Substitutions in a two-helix minibinder against ribosome-binding factor A

The surface covered by the binder belongs to ribosome-binding factor A from *Marinomonas* sp. It combines helix faces, a strand edge and nearby loops, with greasy patches set among charged and polar residues. The structures and the outcomes alike are computed, drawn from a model's own judgement of each interface; nothing here was measured.

Target sequence: MAGEFSRTSRIGDQLQKELASLIQFEVKDPRLGLVTVNEVRVAKDLGYADIYYTVLGKDDQPEVLAENQAALDSAKGFLRRRLAQEVKLRVMPHLRFHYDQSVVNGSRMSALIDEAIRDDETKNGNEDE

Starting minibinder: DKFLKRMLKEYKKEIKKVEKLKKAIKKGKIKASKDTQKRIDKLLKALKIQYNIIKREFRRAMA

In silico complex, binder last:
Amino acid sequence: MAGEFSRTSRIGDQLQKELASLIQFEVKDPRLGLVTVNEVRVAKDLGYADIYYTVLGKDDQPEVLAENQAALDSAKGFLRRRLAQEVKLRVMPHLRFHYDQSVVNGSRMSALIDEAIRDDETKNGNEDE
Amino acid sequence: DKFLKRMLKEYKKEIKKVEKLKKAIKKGKIKASKDTQKRIDKLLKALKIQYNIIKREFRRAMA
């Protein structure tokens, strides 16, 4: 139903904004890099929120990604409690953090970005016209 | 704060990179599926959200 999707989508968007701030500025864990929250998907029953993230500049480093995942997992309880103080929900979902495989694996985003940069650099002057 | 300024620099640099990719796809120079283009848009939105949050914290730290 359109209204149901709109409601959980709005909750997801609100959680995305709050989590972006909380993770970066309130989780004091040296294992955390520059975590970007790409999307938050909230279950219809508000039981779980699935949070998809990347780590800026480190998405090709599995050991760094594992450290960031471990830090986020250990911070789940703290983040949930802080979210409950900032977001007025009847029940605050339990948090599940997922490295966003869709950004790295499906599109090879890093390679596409590098190609775009190389293409732009080699085209100063000629290939635009 | 130097840390916040460094974060802003890194996010701005990444935003520019993703915007170049988006432009190259629109010109047809790089092929990407519709699904990949949606993921690029989602990533760019997320990077800008984070940049604005850090920028706000930087301005508050300077006050």

In the starting model, helix 1 of the binder laid L4, M7, E10 and Y11 along target F25, Q24, L34 and L56, while its K17 and L21 met a second greasy patch at target L112, I113, A116 and I117. On helix 2, binder K42 formed a salt bridge with target E39, and binder Q50 and I53 sat over target A20, S21 and F25. Each variant below was built on the template, meaning the best design up to that point.

1. The first variant carried E10→L on helix 1 and D35→Y and T36→L at the start of helix 2. E10 had rested on target L34, D35 had no steady partner, and T36 only brushed target L112. Computed binding went up, and this variant became the template. L10 kept the L34 contact, Y35 settled on target S102, and L36 grazed S102, R108 and L112. Binder R39 also gained salt bridges with target E39 and D100. A likely contributor is that leucine suits a greasy neighbour like L34 better than a charged glutamate, though the three substitutions were not separated.

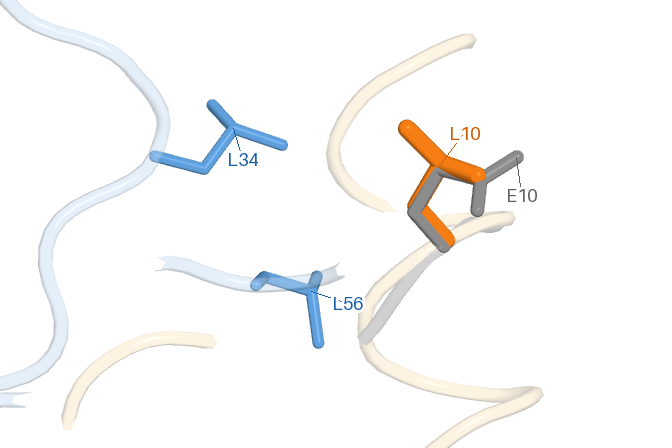
Close-up of E10→L with target residues L34 and L56; the old side chain is gray, the new one orange and the target's residues blue. Dashes in these pictures mark polar contacts in a single prediction; some don't hold up in repeat predictions, and the text doesn't count them.

2. Next came L10→S and A24→I on helix 1, with L43→E on helix 2. L10 lay on target L34, A24 on target A116, and L43 skimmed target N38 and T54. The variant was inferior by the score, and the template stayed. S10 merely grazed L34 and L56, I24 touched A116 only lightly, and E43 turned to target V104. Serine, small and polar, probably covers the leucines less well, but the other two changes may share the blame.

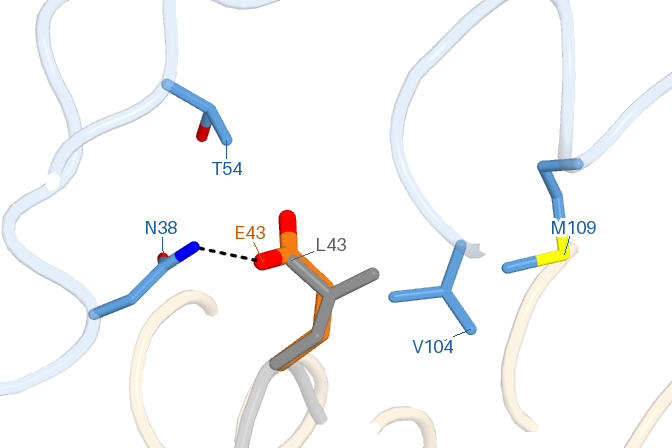
Close-up of L43→E with target residues N38, T54, V104 and M109.

3. Three helix 2 substitutions followed: L43→F, I49→F and Q50→N. L43 skimmed target N38 and T54, I49 covered target K17, and the Q50 side chain hydrogen-bonded to the backbone of target A20. The predicted effect was negative, so the template was kept. F43 reached target M109, F49 covered K17 and A20, and N50 switched its hydrogen bond to the backbone of target V35. These new contacts look sound and do not explain the loss; contacts that vanished elsewhere, such as binder A24 on target A116, may matter.

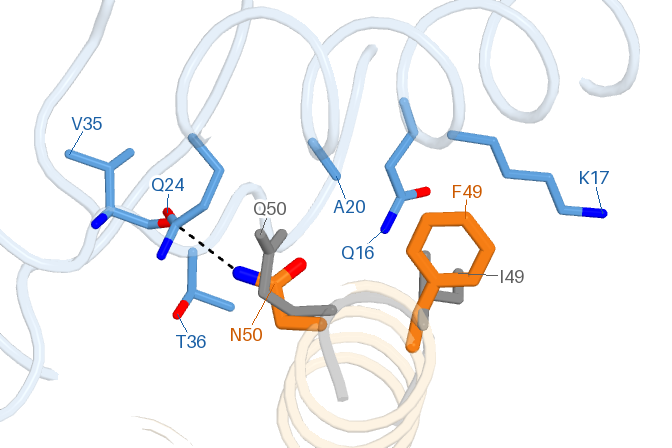
Close-up of Q50→N and I49→F with target residues Q16, K17, A20, Q24, V35 and T36.

4. This variant combined L4→F on helix 1 with I49→E and Q50→E on helix 2. L4 sat on target F25, I49 on target K17, and Q50 was bonded to the backbone of A20. A large predicted loss resulted, leaving the template unchanged. F4 still covered F25, but E49 only skimmed target Q16 and K17, and E50 bonded to target Q24 instead of A20. Replacing greasy isoleucine with a charged side chain probably cost packing that the opposite charge of target K17 did not repay, although no single substitution was isolated.

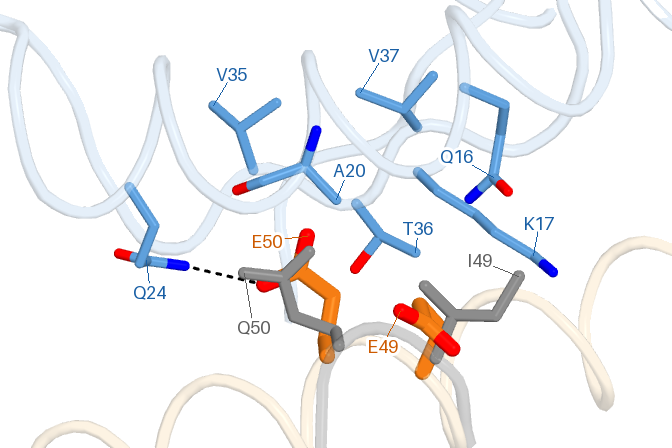
Close-up of Q50→E and I49→E with target residues Q16, K17, A20, Q24, V35, T36 and V37.

5. K20→R on helix 1 was paired with A46→G on helix 2. K20 brushed target A116 and I117, while A46 rested on target N38. The variant was superior by the score and became the template. R20 now also grazed target D120, and G46 lightly touched Q16, T36, V37 and N38. Nearby, binder K45 gained a salt bridge with target D13, L47 met T36, and I49 met Q16. Glycine's lack of a side chain may have let helix 2 sit closer, but the arginine could have contributed too.

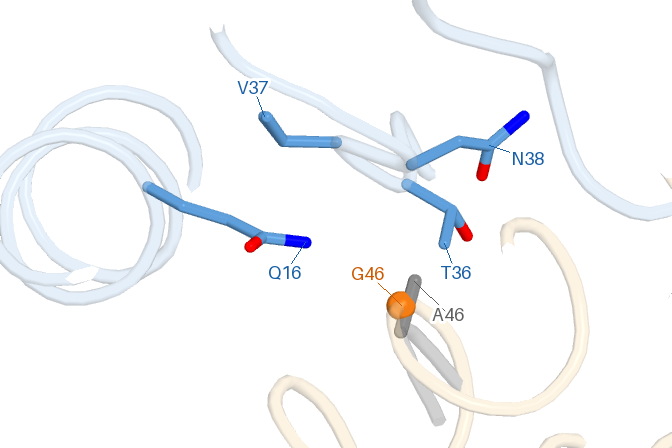
Close-up of A46→G with target residues Q16, T36, V37 and N38.

6. The substitutions here were I30→V in the loop and L43→K and K45→N on helix 2. I30 lay on target E115 and A116, L43 skimmed N38 and T54, and K45 held its salt bridge with D13. Computed binding was essentially unchanged, and the template stayed. V30 had no steady partner, K43 lay along target V103, and N45 just grazed Q16. Uncharged asparagine cannot form the salt bridge, so that contact perhaps counted for little, unless another change offset its loss.

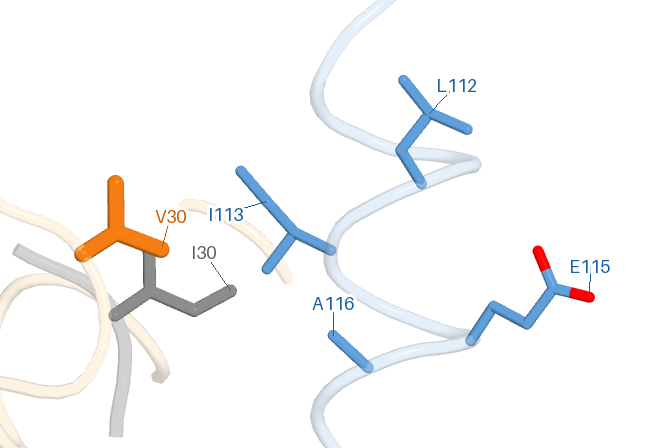
Close-up of I30→V with target residues L112, I113, E115 and A116.

7. M7→Q on helix 1 joined L43→K and Q50→N on helix 2. M7 covered target Q24 and L34, L43 skimmed N38 and T54, and Q50 was bonded to the backbone of A20. The score barely moved, and the template was retained. Q7 hydrogen-bonded to Q24 while staying on L34, K43 made only light contacts, and N50 bonded to the backbone of V35. Polar glutamine probably suits Q24 well enough to replace methionine's packing there.

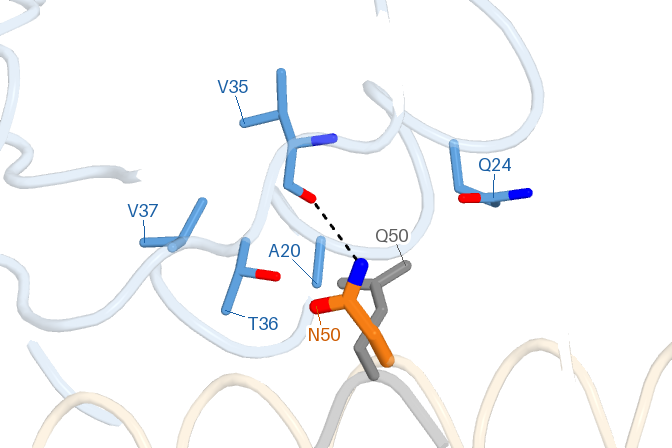
Close-up of Q50→N with target residues A20, Q24, V35, T36 and V37.

8. M7→Q and Q50→N appeared again, now with K45→N. In the template, M7 lay on Q24 and L34, Q50 held the A20 backbone, and K45 paired with D13. There was no clear predicted gain or loss, so the template stood. Q7 and N50 made the same new hydrogen bonds as before, to Q24 and to the V35 backbone, while N45 only brushed Q16. The new polar contacts may have balanced the lost salt bridge.

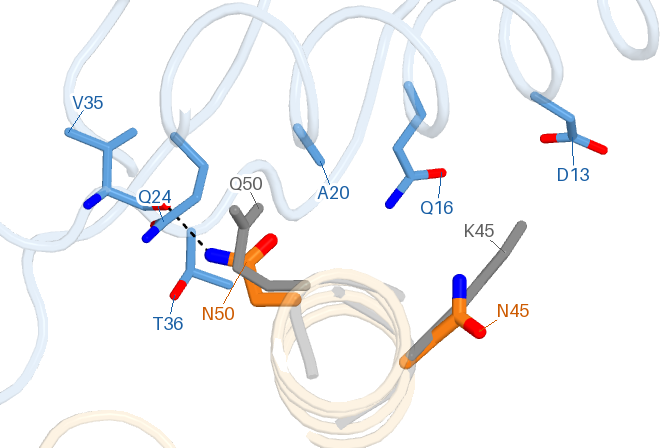
Close-up of Q50→N and K45→N with target residues D13, Q16, A20, Q24, V35 and T36.

9. Helix 2 then took R39→E, K42→L and L47→M. Binder R39 formed salt bridges with target E39 and D100 and a hydrogen bond with S102; K42 paired with target E39, and L47 lay on T36. Computed binding went down, and the variant was not carried forward. The new glutamate sat near D100, a like charge, L42 kept only packing against target E39, and M47 merely grazed T36. Reversing the charge beside acidic residues is the likeliest cause, though the set was tested together.

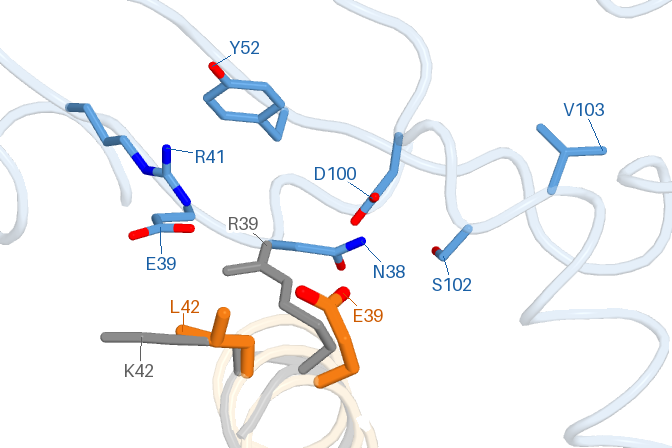
Close-up of R39→E and K42→L with target residues N38, E39, R41, Y52, D100, S102 and V103.

10. L47→I, Q50→N and E57→K were all placed on helix 2. L47 covered target T36, Q50 bonded to the A20 backbone, and E57 leaned on target F25. By the score this variant was inferior, and the template remained. I47 only skimmed T36, N50 moved to the V35 backbone, and K57 still lay on F25. Since Q50→N had been tolerated in two earlier sets, the weaker fit at position 47 or the altered charge at 57 is more suspect, but neither was isolated.

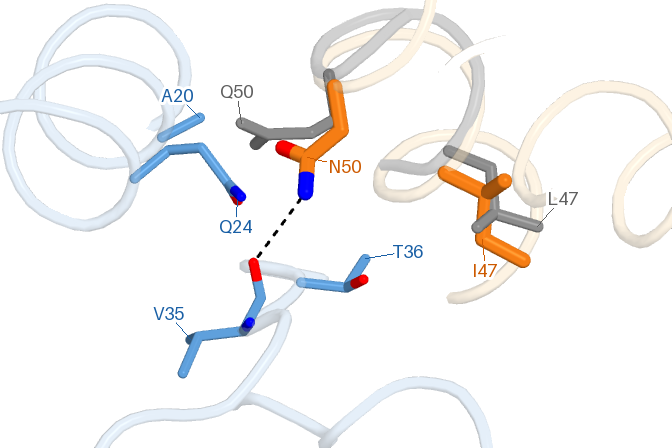
Close-up of Q50→N and L47→I with target residues A20, Q24, V35 and T36.

11. M7→Q and Q50→N were combined with I53→L on helix 2. M7 lay on Q24 and L34, Q50 held the A20 backbone, and I53 covered target A20, S21 and F25. The predicted effect was neutral, and the template was unchanged. L53 stayed on A20 and S21 but left F25, while Q7 and N50 bonded to Q24 and the V35 backbone. Leucine is as greasy as isoleucine and of similar size, which may be why the exchange was tolerated.

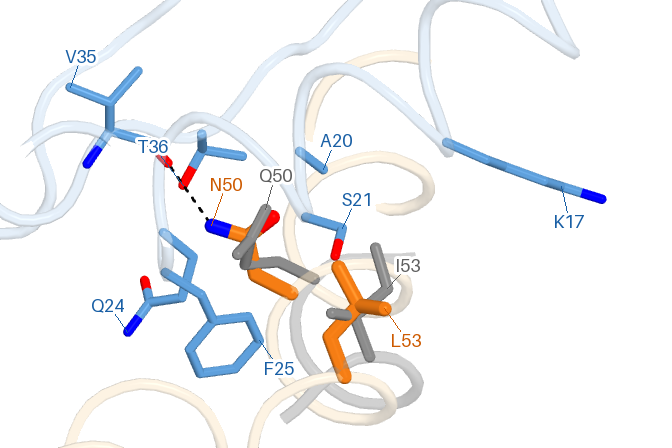
Close-up of I53→L and Q50→N with target residues K17, A20, S21, Q24, F25, V35 and T36.

12. Only M7→Q and L43→K were made here. M7 rested on Q24 and L34, and L43 skimmed N38 and T54. The score was level with that of the template, which stayed in place. Q7 again bonded to Q24 and kept L34, and K43 lightly touched N38, T54 and D59. Binder L4 lost its contact with F25, while I54 gained one with Q24. The polar contact at position 7 probably stands in for the greasy one.

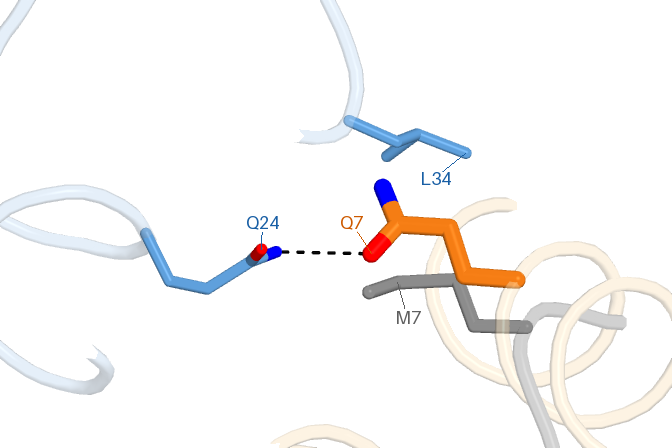
Close-up of M7→Q with target residues Q24 and L34.

13. This variant held K17→W on helix 1 and I53→Y and E57→L on helix 2. Binder K17 lay along target I113 and I117, I53 covered A20, S21 and F25, and E57 leaned on F25. A predicted loss followed, and the template was kept. W17 shifted to target S110, Y53 lost A20, and L57 stayed on F25. Bulky tryptophan seems not to fit where lysine had lain, though the other substitutions cannot be cleared.

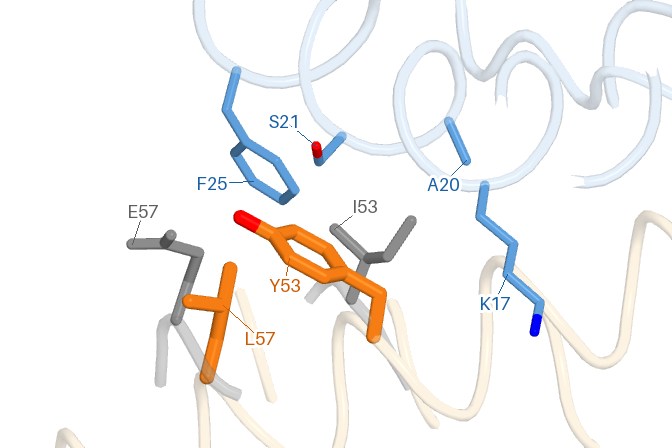
Close-up of I53→Y and E57→L with target residues K17, A20, S21 and F25.

14. I30→V in the loop was paired with Q50→T on helix 2. I30 rested on E115 and A116, and Q50 was bonded to the backbone of A20. Computed binding held steady, and the template stayed. V30 moved onto target L112, and T50 only grazed A20, Q24, V35 and T36. Threonine is shorter than glutamine, which may explain the lost hydrogen bond; its loss had no visible cost in this pairing.

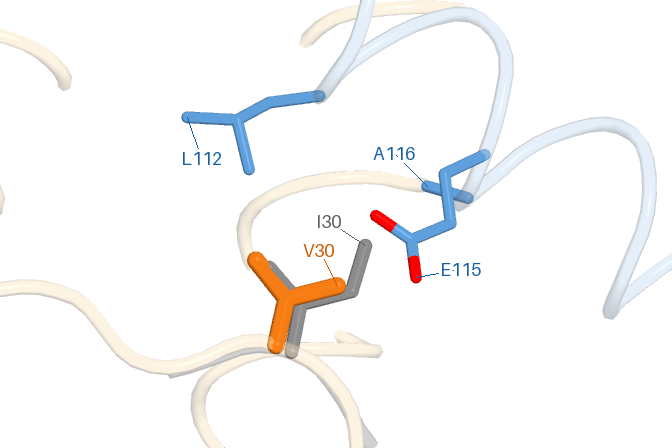
Close-up of I30→V with target residues L112, E115 and A116.

15. D1→S at the binder's first residue was joined by K38→Y and L43→K on helix 2. D1 and K38 had no steady partners, and L43 skimmed N38 and T54. Here the predicted effect was positive, and the variant became the template. S1 remained free, Y38 hydrogen-bonded to target E39, and K43 lay on N38. Because L43→K had been neutral in earlier sets and position 1 touched nothing, tyrosine's new polar contact is the likeliest source of the gain, though it was not tested alone.

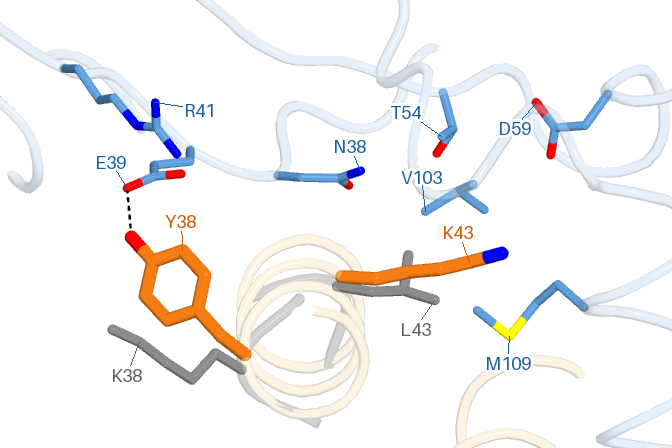
Close-up of L43→K and K38→Y with target residues N38, E39, R41, T54, D59, V103 and M109.

16. K29→Y in the loop accompanied K42→S and G46→S on helix 2. K29 brushed target D119, K42 lay on N38 and E39, and G46 lightly touched Q16, T36, V37 and N38. The predicted loss was large, and the template was retained. Y29 had no steady partner, S42 only grazed N38, and S46 rested on N38. Binder K45, L47 and I49 lost D13, T36 and Q16, the contacts that had appeared alongside A46→G. Serine's extra bulk over glycine may have pushed helix 2 away, while the shorter S42 gave up E39.

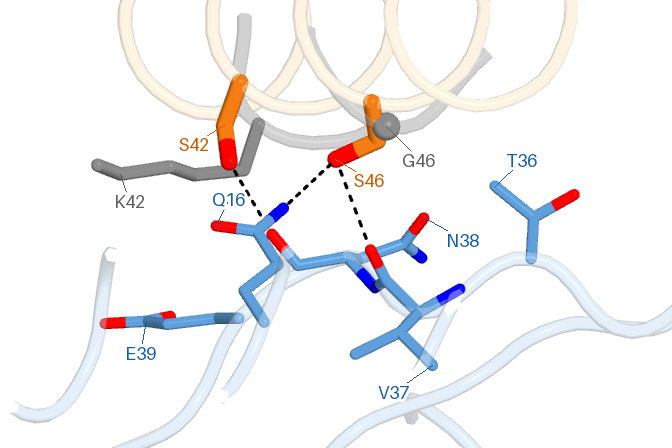
Close-up of G46→S and K42→S with target residues Q16, T36, V37, N38 and E39.

The best design overall was therefore the variant of paragraph 15, with a large predicted gain over the starting minibinder.

Best design: SKFLKRMLKLYKKEIKKVERLKKAIKKGKIKASKYLQYRIDKKLKGLKIQYNIIKREFRRAMA

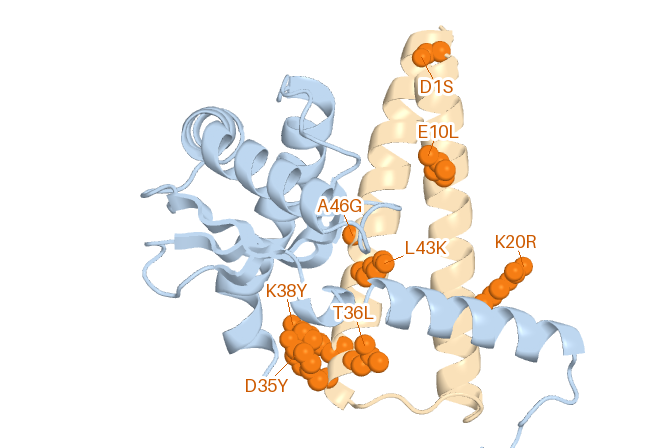
The whole final complex, with the target pale blue, the binder pale orange and the side chains that differ from the start shown as orange spheres.

What the predictions favor is a binder that matches each part of this surface in kind. On helix 1, greasy side chains at positions 4, 10 and 21 suit target F25, L34 and the L112–I113 patch; position 7 accepts methionine or glutamine beside Q24. A lysine at 17 lies well along I113 and I117, and tryptophan there appeared only in a losing set.

On helix 2, positive charge at 39 and 42 answers target E39 and D100, and tyrosine at 38 probably adds to it. Glycine at 46 appears to allow close approach, leucine at 47 covers T36, and isoleucine at 49 covers Q16 and K17. Position 53 wants an aliphatic side chain over A20 and S21. Position 50 tolerates glutamine and, in some sets, asparagine or threonine, while lysine at 43 and valine at 30 seem harmless.

The features to avoid are acidic residues at 39, 43, 49 and 50, a small polar residue at 10 or 42, and added bulk at 46. Most of these warnings come from substitutions made together, so they are leanings rather than proven rules.